# Mutating a helical minibinder against an Asticcacaulis DUF736 protein

The target was a DUF736 domain-containing protein from Asticcacaulis: MSIIGTFVKSDSGYTGNVKTVNLNFKVRLSPIENPSKDGPQFRAYSGPAEIGAGWARTAENSREYISLKLDDPSFVAPIYASLFASDDGETYNLLWTRPQAK

The starting design was a 91-residue minibinder: GSSSEEEFMKLLYEFFEKAQEVMQRYYERTGGEGAEEAFEIFNKYLMKFFNKVDDDPDFDLDDLIDEFRDALDEEARRLRRRRRRRRKRSS

In silico complex, binder last:
């Protein structure tokens, strides 16, 4: 299991970080106004750079998570990850879901 | 806290651990191709996990992971056929 970041929720979206062996950067998830039916609900930024998108998922039992795809020319490959609320109700853990080839 | 929420979180993290092993094998077999398709299939099965874990008395995490593995195995075979067709056209 690979937690690669910790986020907090605010009125303006989510803010947190990604920290891996070669990466250490801040991320802001900003809500998209009037998102399209199948499109993302969040844009992901690191400073002024748009580096990806987030899709809000809601289960039938009302549990929620956000699927993230992050990409930048400096990345070896896109980062696919999922954002979940932790037990404390205040923080969110970003779990990496794409294993790297050996 | 709540023991049912604690159990849910344990099952969720176990799902992630097992699913990462399945996705690792997929990427090794495909040479790293098909990452977006694998992520879409992963999200489908993560949604199944959320929908079943609280509501299905017969829920079995290993059965769900087996279904996920089968879906990724099928996708890997589909990509192999696409790669063979592309090589024929380009050669």

Two binder helices lay across the target's strands and adjoining loops. Helix 1 set Leu12, Tyr13 and Phe16 against a patch around target Phe84 and Leu95, then followed the target loop from Thr97 to Gln100. Helix 2 ran from target Lys69 and Tyr80, over Tyr65, to the turn at Glu60 and Asn61.

The structures and all effects on binding described here were computed, not measured. Each round mutated the running best, initially the starting design.

## Round 1: F39N+M47L+N51D

F39N+M47L+N51D was predicted to weaken binding greatly and was dropped. Binder Phe39 had rested on target Tyr80 and Ala81, Met47 on target Arg57 through Ala59, and Asn51 had hydrogen-bonded to the backbone of target Glu60. The variant could not be placed reliably. Losing the aromatic ring was a plausible cause, but the three mutations could not be separated.

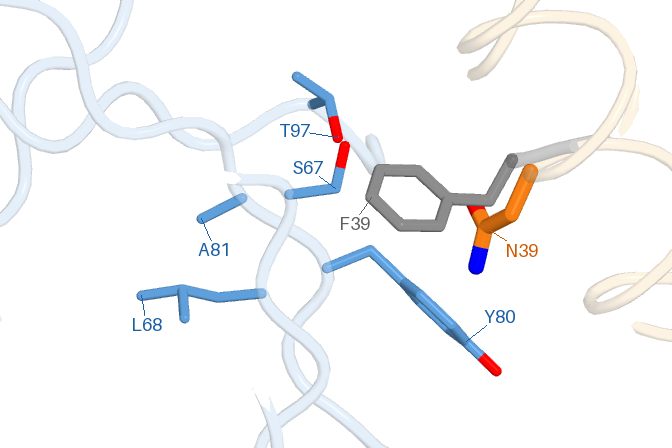
F39N, with the variant laid onto the earlier pose, showing the old side chain in gray, the new in orange, and target residues including Tyr80 and Ala81 in blue. Only one of the repeated predictions is pictured each time, with dashes for its possible hydrogen bonds; only those that persist from model to model count as bonds in the text.

## Round 2: L46N

L46N ranked lower than the running best and was not kept. Binder Leu46 had sat against target Tyr65 and Phe84. The mutant's pose was uncertain, but a polar amide was probably a poor substitute for hydrocarbon between two aromatic rings.

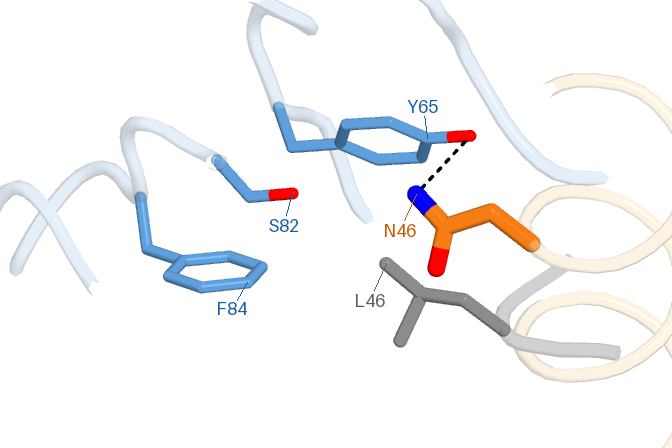
L46N beside target Tyr65, Ser82 and Phe84.

## Round 3: E5W+Q24Y+N43L

With E5W+Q24Y+N43L, the modelled interface deteriorated sharply, and the starting design stayed. Binder Glu5 had formed a salt bridge with target Arg63, Gln24 a hydrogen bond with the backbone of target Gln100, and Asn43 hydrogen bonds with target Tyr65 and Ser67. Bulkier or greasier replacements may have broken these polar links, though no dependable pose emerged to show which mattered.

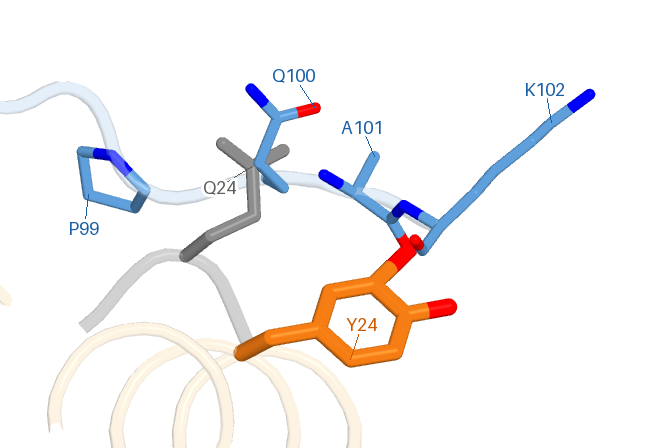
Q24Y beside target Pro99, Gln100 and Ala101.

## Round 4: E28Q+L46F+F50W

The E28Q+L46F+F50W variant was predicted to bind far worse and was discarded. Binder Glu28 had only grazed target Lys102, whereas Leu46 and Phe50 both lay on target Tyr65 and Phe84. Enlarging two neighbours on the same patch suggested crowding, an inference that the variant's uncertain placement could not confirm.

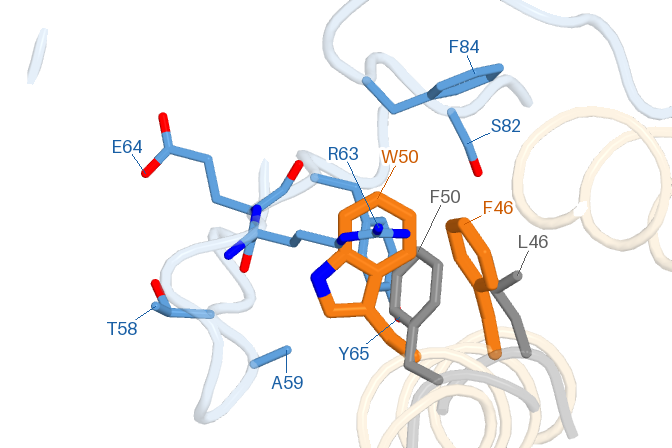
F50W and L46F with target Ala59, Arg63, Tyr65 and Phe84.

## Round 5: E36D+N51D

E36D+N51D ranked about level with the running best and was not adopted. Binder Asp36 retained the salt bridge to target Lys69 and added a hydrogen bond and packing with target Tyr80. Binder Asp51 kept the hydrogen bond to the backbone of target Glu60 but no longer packed against that residue. Both original polar links survived, which may explain the tolerance.

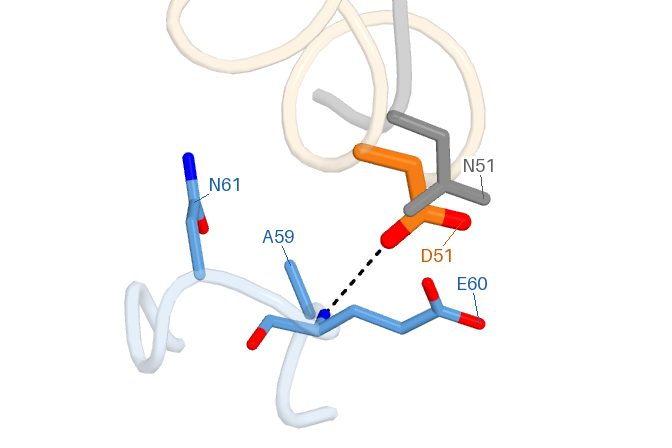
N51D beside target Ala59, Glu60 and Asn61.

## Round 6: E36R+F39Y+N51D

The predicted effect of E36R+F39Y+N51D was strongly negative, so it was set aside. No trustworthy pose was obtained. Since N51D had been tolerated in round 5, suspicion fell on its companions. E36R put a positive charge where an acid had paired with target Lys69, and F39Y added a hydroxyl to a ring that had lain against target Tyr80 and Ala81.

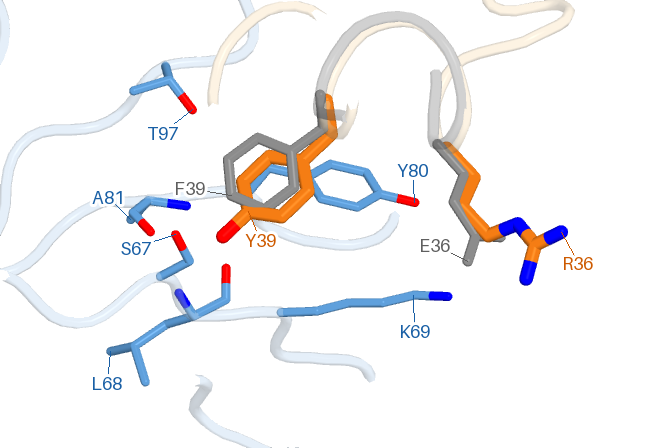
F39Y and E36R, with the variant laid onto the earlier pose, near target Lys69, Tyr80 and Ala81.

## Round 7: F8Y+F16W+M23G

F8Y+F16W+M23G ranked far lower and was rejected. Binder Phe8 had leaned on target Arg63, Phe16 had nestled among target Ser82, Phe84, Leu95 and Thr97, and Met23 had covered target Thr97 and Pro99. The new arrangement was unresolved. Tryptophan may have been too large for its site, while glycine removed a side chain and could have loosened helix 1.

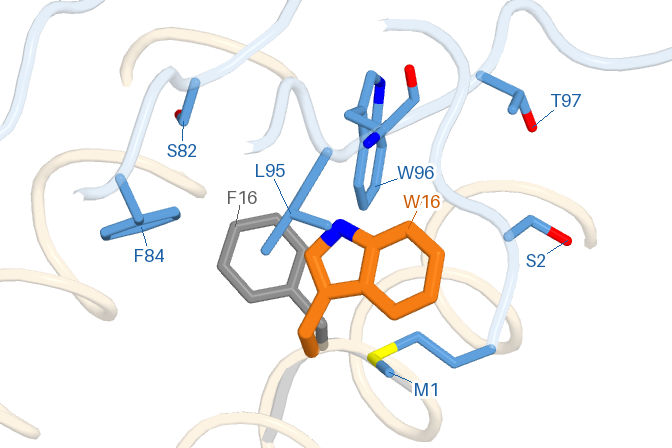
F16W among target Ser82, Phe84, Leu95 and Thr97.

## Round 8: F42T

F42T left predicted binding essentially unchanged, and the starting design remained. Binder Phe42 had touched target Thr97, whereas the smaller threonine made no lasting contact with the target. That packing apparently contributed little.

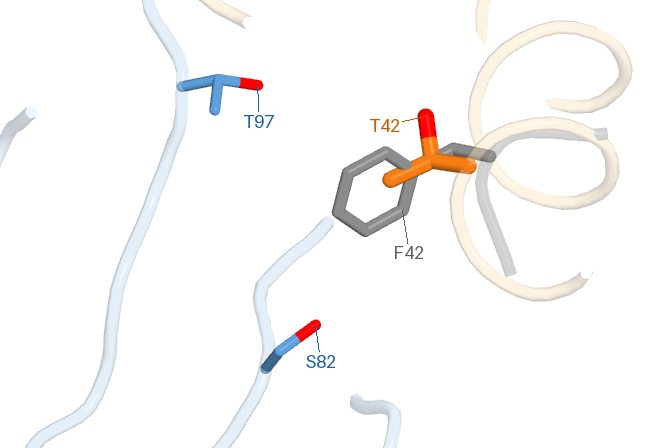
F42T near target Ser82 and Thr97.

## Round 9: Q20W+M47E+D54E

Q20W+M47E+D54E was predicted to weaken binding severely and was not retained. Binder Gln20 had hydrogen-bonded to the backbone of target Trp96, Met47 had lain along target Arg57 through Ala59, and Asp54 had engaged target Asn61 and Arg63. Added bulk, a charge at a packing position or a longer acid could each have hurt, and without a reliable pose the cause stayed open.

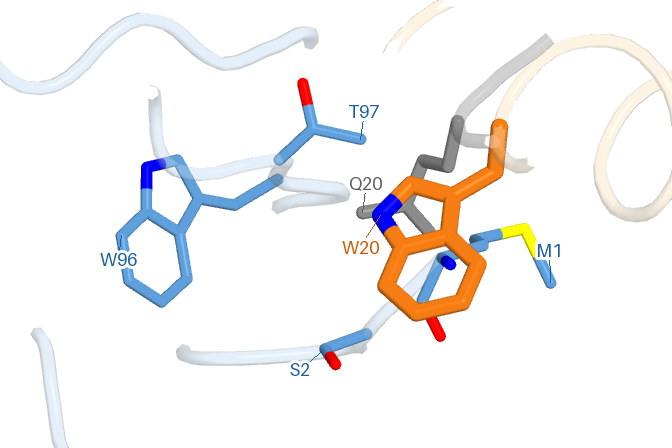
Q20W near target Met1, Trp96 and Thr97.

## Round 10: N43D

N43D was predicted to strengthen binding and became the running best. Binder Asn43 had hydrogen-bonded to target Tyr65 and Ser67. Aspartate still bonded to Tyr65, also packed against it, and formed a salt bridge with target Arg57. Supplying a complementary charge with almost no change in shape was the likely benefit. Elsewhere, binder Met9 gained contact with target Asp87, and binder Ala35 eased away from target Tyr80.

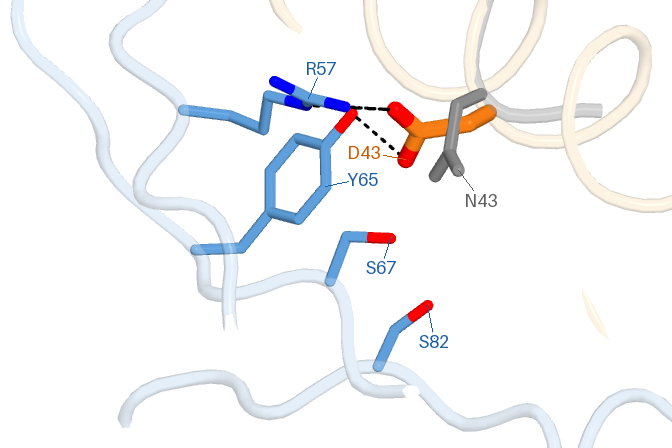
N43D with target Arg57, Tyr65 and Ser67.

## Round 11: A35G+F50L

The modelled interface improved with A35G+F50L, and both mutations were carried forward alongside N43D. Binder residue 35 only brushed target Tyr80 before and after. Binder Phe50 had packed against target Ala59, Arg63 and Tyr65; leucine exchanged the Arg63 contact for one with Phe84 and kept the backbone hydrogen bond to target Asn61. A few contacts disappeared elsewhere, including binder Met9 with target Asp87. Leucine may have fitted the aromatic patch more comfortably, but neither mutation was tested alone.

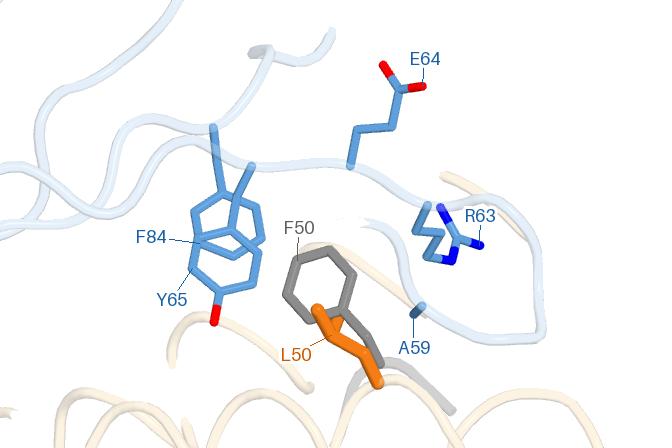
F50L with target Ala59, Arg63, Tyr65 and Phe84.

## Round 12: D43Y

D43Y ranked far below the running best, so aspartate stayed. The salt bridge to target Arg57 and the hydrogen bond to target Tyr65 vanished, leaving the tyrosine only glancing contacts. Binder Phe16 and Gln24 also lost packing with target Ser82 and Pro99, respectively. Together with round 10, this suggested a site suited to a small polar side chain, preferably an acid.

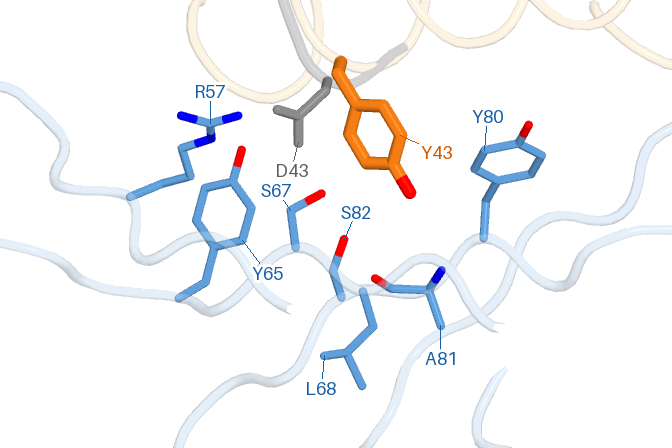
D43Y among target Arg57, Tyr65, Ser67 and Tyr80.

## Round 13: E28R

The predicted effect of E28R was neutral, and the running best was unchanged. Neither glutamate nor arginine at binder position 28 held a steady contact with the target, consistent with the indifference to charge reversal in this design.

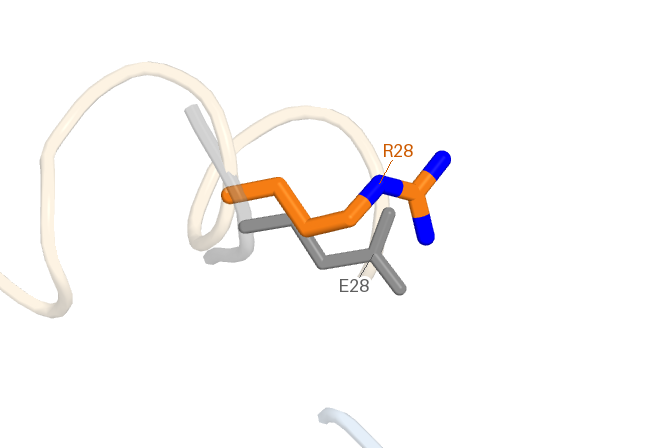
E28R, with no target residue close enough to be drawn.

## Round 14: E36D+F42L

E36D+F42L was predicted to bind about as well as the running best and was not taken up. Binder Asp36 preserved the salt bridge to target Lys69 and added hydrogen bonds to target Tyr80, while Leu42 took over the phenylalanine's contact with target Thr97. As in round 5, extra hydrogen bonding came with no net gain.

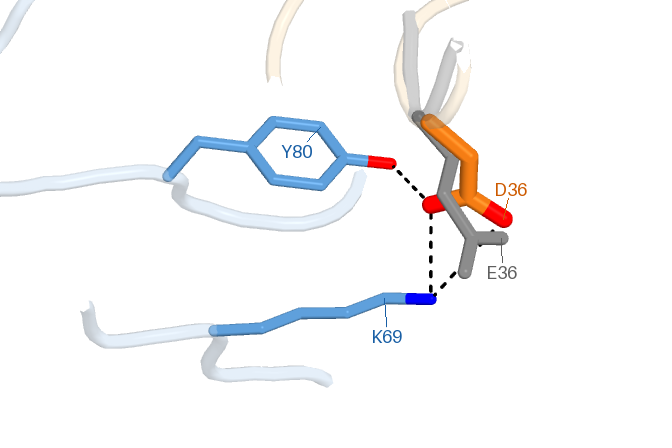
E36D beside target Lys69 and Tyr80.

## Round 15: E17D+Q20E+L46I

E17D+Q20E+L46I ranked higher and became the running best. Binder Glu17 had scarcely reached target Met1, whereas Asp17 hydrogen-bonded to its backbone. Binder Glu20 kept the bond that Gln20 by then made to that same backbone, and added packing against target Arg98 and a hydrogen bond to its backbone. Binder Ile46, like leucine, lay on target Tyr65 and Phe84, and Leu50 picked up target Arg63. Carboxylates are good partners for exposed backbone amides, which may have helped, but the gain belonged to the three mutations together.

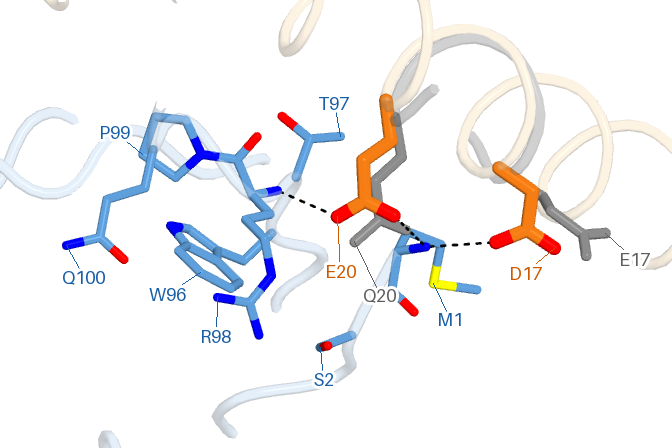
Q20E and E17D near target Met1, Thr97 and Arg98.

## Round 16: E28R

E28R, made on the updated running best, was predicted to bind better and was kept. Binder Glu28 now rested against target Ala101, while Arg28 had no persistent target contact. The contacts did not explain the gain. The same mutation had been neutral in round 13, so its effect may have depended on the surrounding sequence.

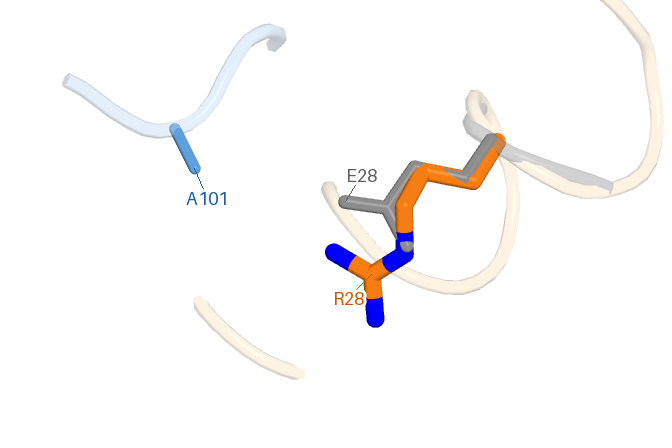
E28R near target Ala101.

## Round 17: L12Y

With L12Y the modelled interface deteriorated greatly, and leucine was retained. Binder Tyr12 still contacted target Phe84 and Leu95, but neighbouring Tyr13 lost its hydrogen bond to target Asn93 and its packing on target Leu95. Binder Glu20 also lost its bond to the backbone of target Arg98. The larger ring seemed to have been accommodated at the expense of other contacts along helix 1.

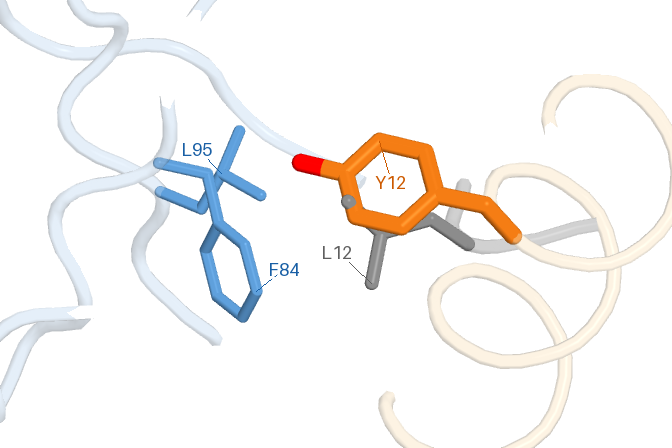
L12Y against target Phe84 and Leu95.

## The final design

The overall best came from round 16, carried E17D+Q20E+E28R+A35G+N43D+L46I+F50L, and ranked far higher than the start, with a confidently predicted interface.

Its sequence was: GSSSEEEFMKLLYEFFDKAEEVMQRYYRRTGGEGGEEAFEIFDKYIMKFLNKVDDDPDFDLDDLIDEFRDALDEEARRLRRRRRRRRKRSS

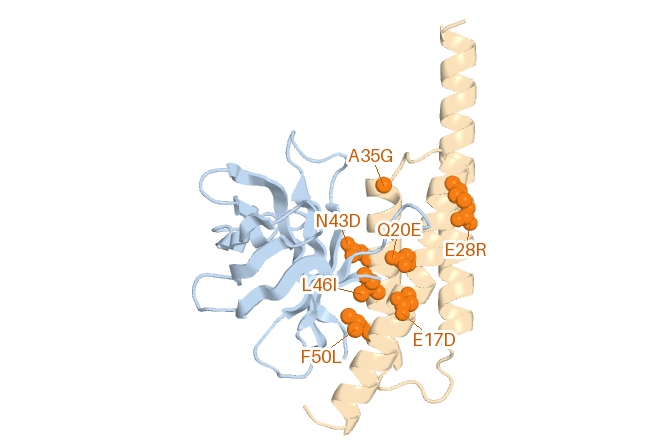
The final complex, with the target in pale blue, the binder in pale orange, and side chains that differ from the start as orange spheres.

## What this target wants from a binder

The predictions favored a hydrophobic centre of well-matched size. Binder Leu12, Tyr13 and Phe16 covered the patch around target Phe84 and Leu95, while the aliphatic Ile46 and Leu50 covered target Tyr65 and Phe84. Binder Phe39 and Met47 extended the packing, although neither was mutated alone.

Around that centre, they favored acids facing the target's basic residues. The clearest case was binder Asp43 against target Arg57. Either acid appeared to serve at binder position 36, opposite target Lys69, and binder Glu5 and Asp54 paired with target Arg63. Binder Asp17, Glu20 and Gln24 supplied hydrogen bonds to the target's loop backbone. Binder position 42 was permissive, and arginine at 28 helped in only one of two backgrounds.

The predictions argued against tyrosine at binder positions 12 and 43 and asparagine at 46. Less certainly, because these mutations came in combinations, they disfavored larger rings at binder positions 16, 20, 46 and 50, a positive charge at 36, and more polar replacements for binder Phe39 or Met47.